User: The target is an acyltransferase from Lachnospiraceae: MENAAYISPKCFFGSNKMHFGKGTFINYASFFDGSADIWIGGNCNIGMDCRFITGTHLIEDPSRRAGRYIAEPINIGNGCWIGAGVTILPGVTIGDGTVIGAGAVVTSNCENNSIYAGVPAKLIRRID

The starting design is a 64-residue minibinder: SKHIEIDGMVFAPESFLHYLKVIAKNHGATLSEKELKKLQKFVLKREPKEYDELDALVKEFINQ

Backbone model:
């Protein structure tokens, strides 16, 4: 386990663009869009039922709001703790050692060594 | 029912089947559940360690 990342049952992979560091544990039923690369560092704990979404659409004409398809990568640092049921949106970077509370929707970058929670996720406090 | 490690990622068997399905699709093949289980057995016997090895084995299987 500590020399590898472990991927629990029922995980969905949209592509081969997942890169997980040593010691990372991916719990049950997480969804990896994979339209762009998803990087997760080492020694992370990813809760069950998380969604890593790299594909989206530009907001375009009122006749069809979901316009041109685009993809943006997700980058999660080392030593992060991502709570169960967290959704991470395209292009998000989460700094090393950061904790994301269960059920959060992460719409923008998160600083290192901090706790974020909520919908949308907001900084709760810094930790060290 | 065996775990396999590819590029430092250890997959539970069920998640590995899904991973193989995606790789096969990238090669233009849509495999049935029965075929995916055969592919999984084929791959496990060869013990690939890296994605490039795994990808080549999936391609080999599809072209049989």

Where does it sit?

Advisor: It lies along strands and loops near the target's N-terminus. The binder's second strand and flanking loops pair with the backbone of target Ala5 and Ile7, while its first helix covers the target loop from Ser8 to Phe13. All structures and effects on binding here are computed, not measured, and may be mistaken.

User: The first trial is Ser15Val. What happens?

Advisor: It is a large predicted loss. Ser15, in the binder's first helix, hydrogen-bonds to the backbone of target Ser8, Lys10 and Cys11. With valine, the binder cannot be placed reliably, probably because a branched hydrocarbon cannot replace a small hydroxyl there.

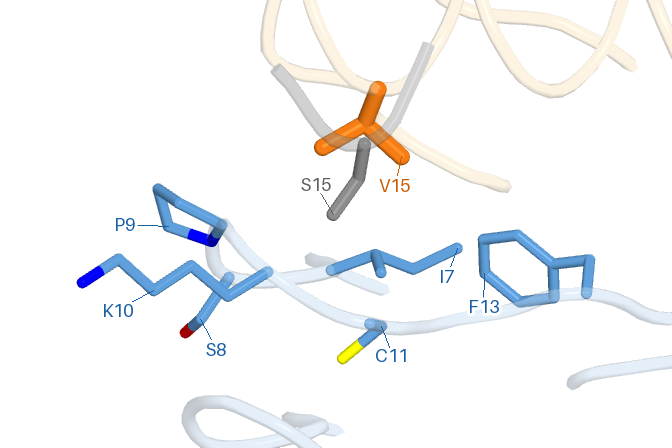
Ser15Val, with the old side chain gray, the new one orange, and target residues including Ser8, Lys10 and Cys11 blue. Here and below, any dashes link polar atoms that lie close in one sampled model; the text counts only contacts that most of the models share.

User: What about Ala12Ser?

Advisor: It comes out behind the starting design in the prediction. This binder loop residue makes a backbone hydrogen bond with target Ile7 and rests against Ser8 and Pro9. Serine leaves the docking uncertain; its hydroxyl may be unwelcome in that snug spot.

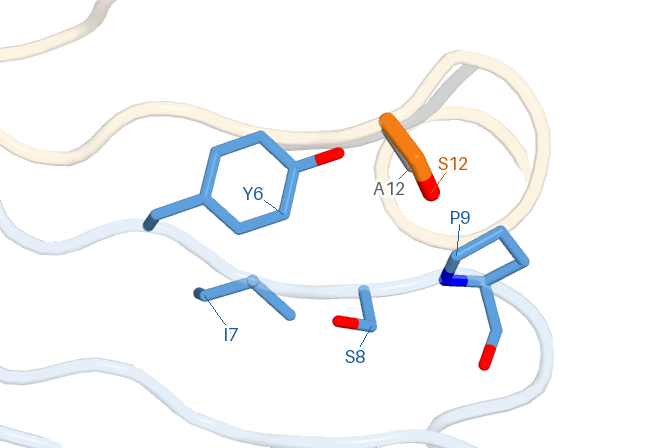
Ala12Ser beside target Ile7, Ser8 and Pro9.

User: How does Tyr51Val fare?

Advisor: It is a predicted gain and becomes the incumbent, the design that further edits build on. Both side chains touch target Asn16 from the third helix. Elsewhere, binder Glu5 now meets target Ala4 and binder Val22 meets target Phe13, while binder His3 loses its hold on target Tyr6. The smaller residue may let the binder settle differently.

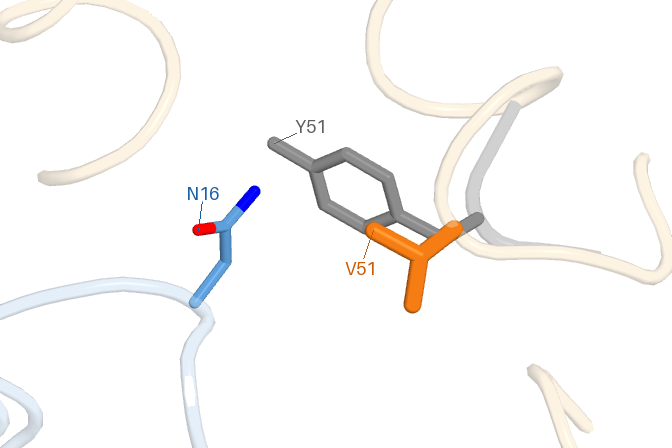
Tyr51Val beside target Asn16.

User: And Glu5Ile?

Advisor: That is predicted to be very harmful. Glu5, on the binder's first strand, touches target Ala4, and isoleucine yields no dependable complex. The position may prefer a flexible, polar residue, but that contact hardly explains so large a loss.

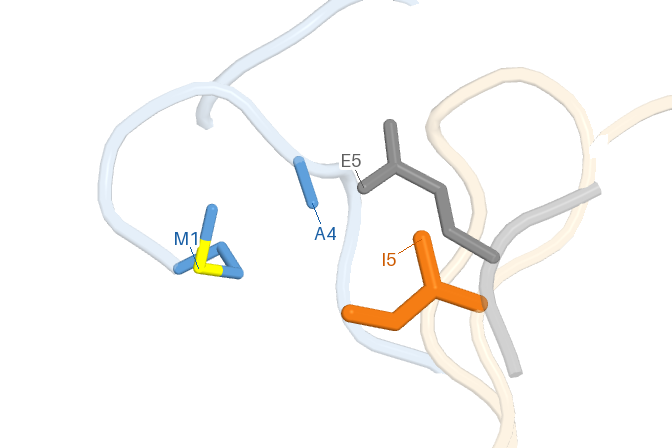
Glu5Ile near target Met1 and Ala4.

User: What does His18Trp do?

Advisor: It comes out far behind in the prediction. From the first helix, binder His18 lies against target Phe12 and Phe13 and hydrogen-bonds to the Phe13 backbone. No convincing arrangement emerges with tryptophan, whose double ring may be too bulky.

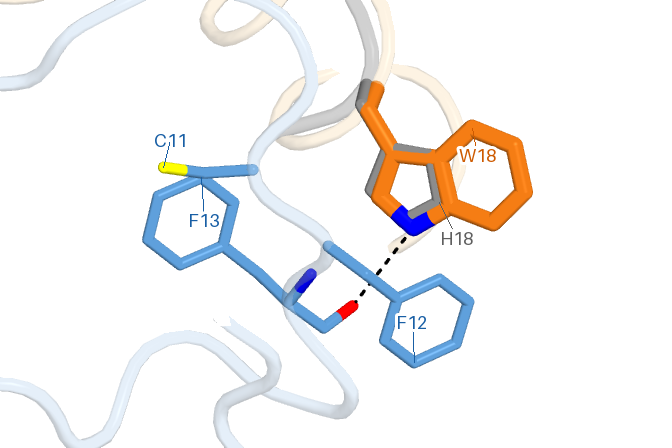
His18Trp with target Cys11, Phe12 and Phe13.

User: How about Phe11Leu?

Advisor: The predicted loss is large. Phe11, on the binder's second strand, nestles against target Ile7 and Phe13. Leucine is also hydrophobic, yet the binder's placement becomes unreliable, suggesting that this patch needs the ring's reach or flat face.

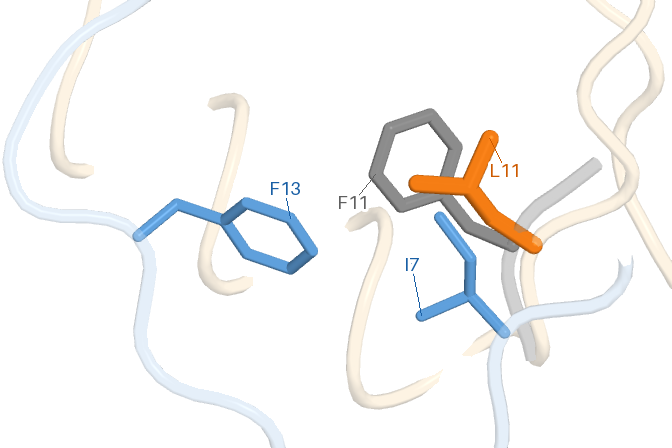
Phe11Leu beside target Ile7 and Phe13.

User: And Tyr19Leu?

Advisor: It is predicted to be harmful. Binder Tyr19 reaches from the first helix to target Phe13 and Asn16. Leucine gives no trustworthy fit, perhaps because it cannot span an aromatic neighbour and a polar one as tyrosine can.

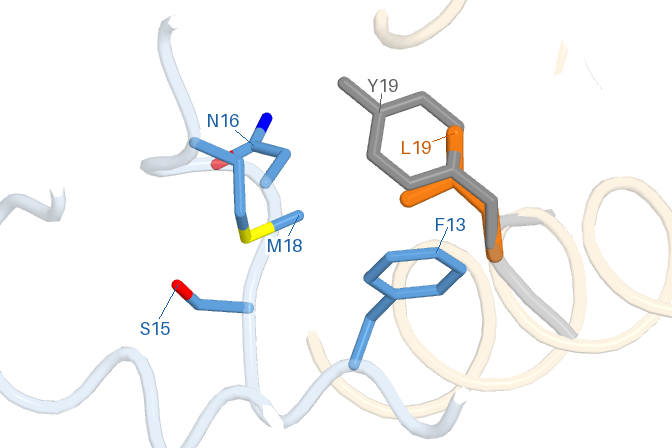
Tyr19Leu near target Phe13 and Asn16.

User: What comes of Val10Asp?

Advisor: A predicted loss. Like valine, aspartate on the second strand pairs with the backbone of target Ala5 and Ile7 and touches Tyr6, but binder Val22 loses contact with target Phe13. A charged group probably suits the Tyr6 ring less than a hydrocarbon does.

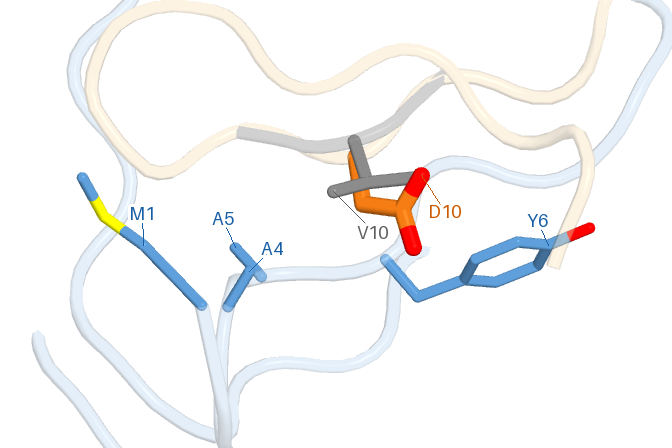
Val10Asp beside target Ala5 and Tyr6.

User: And Val10Leu?

Advisor: It is predicted to be harmless but no improvement, so the incumbent keeps valine. Leucine preserves the backbone pairing and the contact with target Tyr6. Binder His3 also regains its hydrogen bond and packing with that tyrosine, without evident benefit.

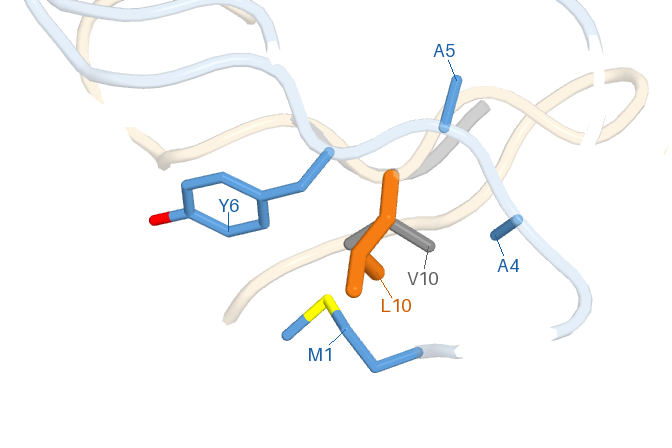
Val10Leu near target Met1, Ala4, Ala5 and Tyr6.

User: What happens with His3Phe?

Advisor: The design falls far behind in the prediction. In the incumbent, this binder loop histidine touches target Met1; with phenylalanine, the complex is uncertain. Histidine's ability to hydrogen-bond, seen with target Tyr6 in other variants, may matter.

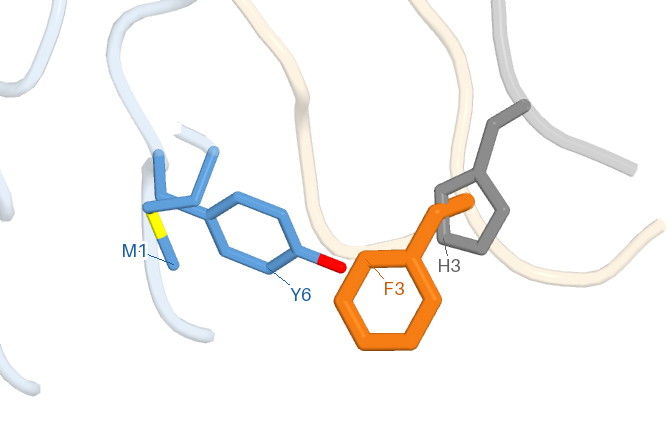
His3Phe with target Met1 and Tyr6.

User: How does Val10Tyr do?

Advisor: It brings a large predicted loss. Valine's backbone pairing and contact with target Tyr6 give way to an unresolved docking. Since leucine is tolerated, the longer, rigid ring may be more than the space allows.

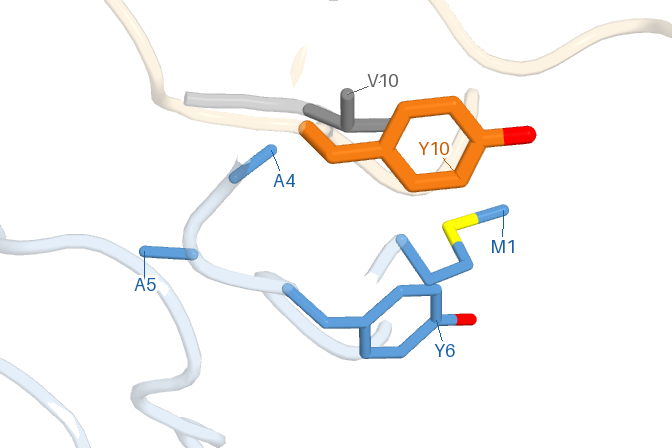
Val10Tyr beside target Ala5 and Tyr6.

User: What about Glu5Tyr?

Advisor: It is predicted to be very harmful. Glutamate touches target Ala4, whereas tyrosine, like isoleucine, leaves no reliable interface to inspect. Both replacements remove a negative charge, which could be the shared cause.

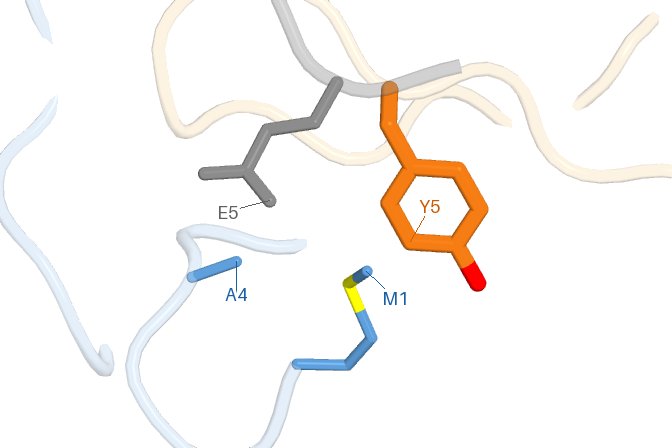
Glu5Tyr near target Met1 and Ala4.

User: And Tyr19His?

Advisor: That comes out far behind in the prediction. Tyrosine lies against target Phe13 and Asn16, but histidine produces no credible fit. Together with the leucine result, this suggests that neither a smaller polar ring nor hydrophobicity alone is enough.

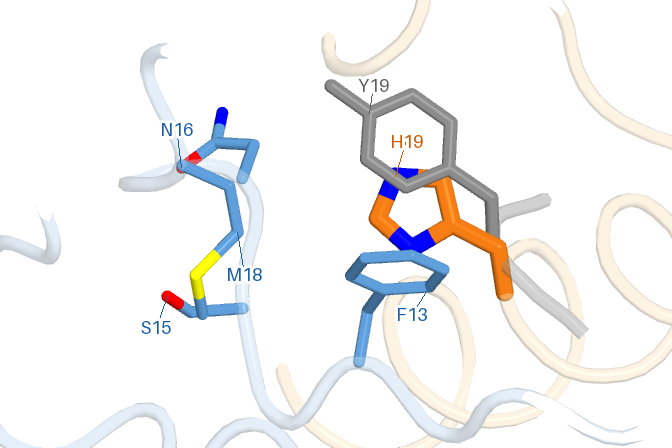
Tyr19His near target Phe13 and Asn16.

User: What does Val22Pro do?

Advisor: It comes out ahead in the prediction and joins Tyr51Val in the incumbent. Valine, in the first helix, touches target Phe13, Gly14 and Ser15; proline keeps the latter two. Binder His18 leaves target Phe13 and hydrogen-bonds to the Cys11 backbone instead, binder His3 recovers its contacts with target Tyr6, and binder Glu5 leaves target Ala4. Proline often bends a helix, so it may reseat this one against the loop.

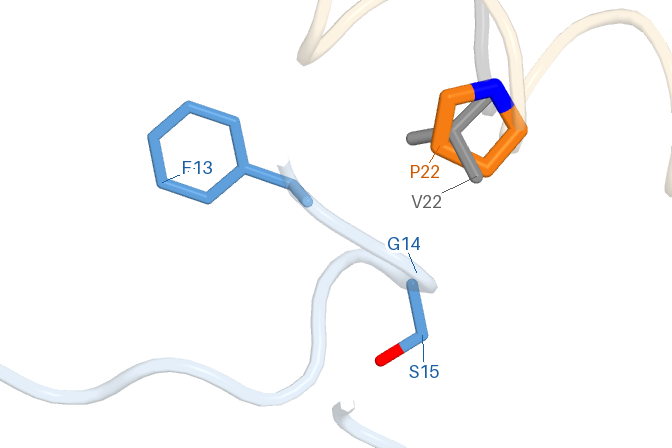
Val22Pro with target Phe13, Gly14 and Ser15.

User: How about His18Ser?

Advisor: The prediction is essentially unchanged, and histidine stays. Serine gives up the packing against target Phe12 and the bond to the Cys11 backbone, but bonds to the Phe13 backbone. Given the tryptophan result, a modestly sized hydrogen-bonding residue seems to be what fits.

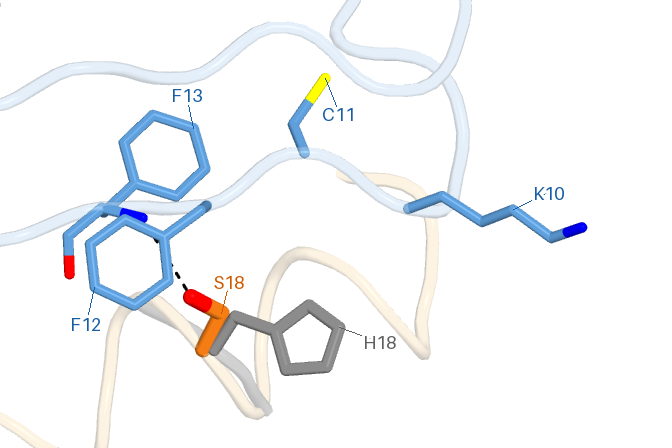
His18Ser with target Cys11, Phe12 and Phe13.

User: What does Val10Leu do in this incumbent?

Advisor: Here it is predicted to be helpful, and it is kept. Leucine, like valine, pairs with the backbone of target Ala5 and Ile7 and touches Tyr6, so the contacts do not explain the gain. The same edit is neutral without binder Pro22, suggesting that proline changes how well the longer side chain fits.

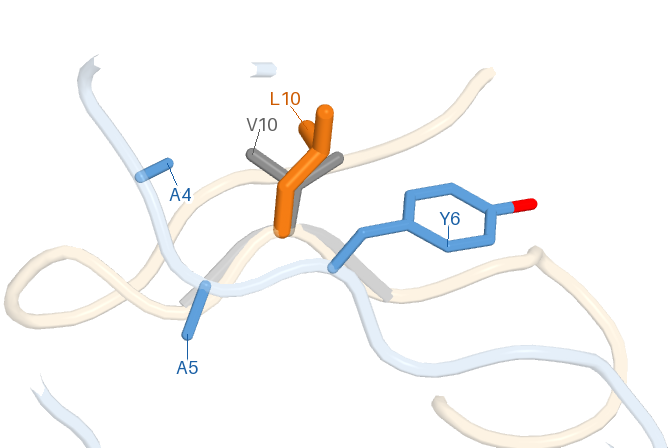
Val10Leu beside target Ala4, Ala5 and Tyr6.

User: And Met9Phe?

Advisor: The result is a large predicted loss. Met9, on the binder's second strand, fits against target Ile7, Met18 and Phe20. With phenylalanine the binder finds no dependable position, perhaps because a rigid ring cannot follow this hydrophobic surface as flexible methionine does.

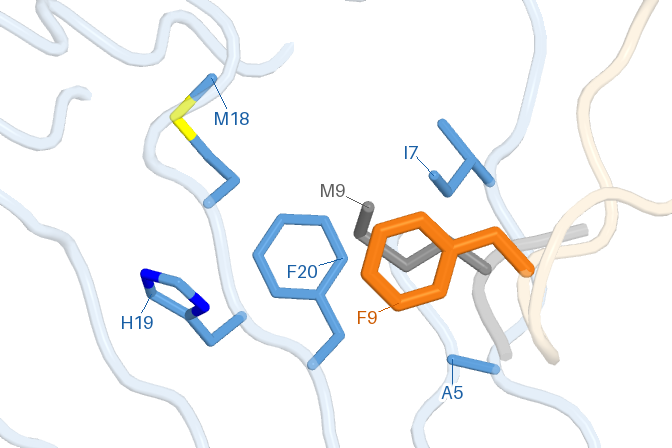
Met9Phe with target Ile7, Met18 and Phe20.

User: Which design is best overall?

Advisor: The one carrying Val10Leu, Val22Pro and Tyr51Val. It comes out far ahead of the start in the prediction, and its interface is modelled with confidence.

Its sequence is: SKHIEIDGMLFAPESFLHYLKPIAKNHGATLSEKELKKLQKFVLKREPKEVDELDALVKEFINQ

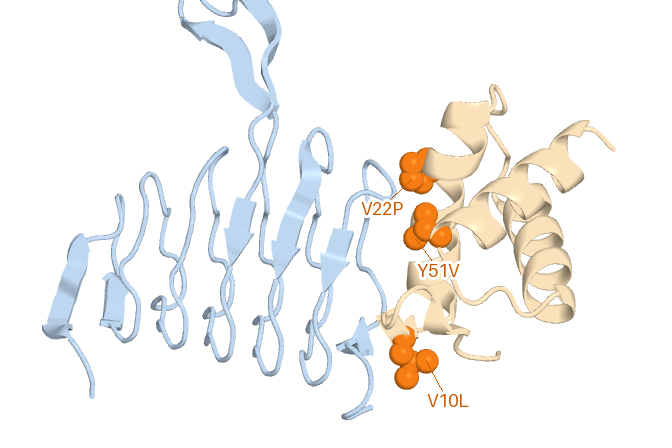
The whole final complex, with the target pale blue, the binder pale orange, and the side chains from Val10Leu, Val22Pro and Tyr51Val as orange spheres.

User: What does this target want from a binder?

Advisor: The predictions favor a strand that pairs with the backbone of target Ala5 and Ile7 and carries well-matched hydrophobic side chains. That means flexible Met9 against target Ile7, Met18 and Phe20, aliphatic Leu10 against target Tyr6, and aromatic Phe11 against target Ile7 and Phe13, followed by a small Ala12.

In the binder's first helix, they favor Ser15 and either histidine or serine at position 18 for hydrogen bonds to the target loop's backbone. Binder Tyr19 covers target Phe13 and Asn16, and binder Pro22 meets target Gly14 and Ser15. Valine is preferred to tyrosine at binder position 51.

They disfavor larger rings at binder positions 9, 10 and 18, aspartate at 10, serine at 12, valine at 15, and smaller side chains at 11 and 19. Hydrophobic replacements for binder His3 and Glu5 are also predicted to be costly, even though Glu5 does not touch the target in the final model.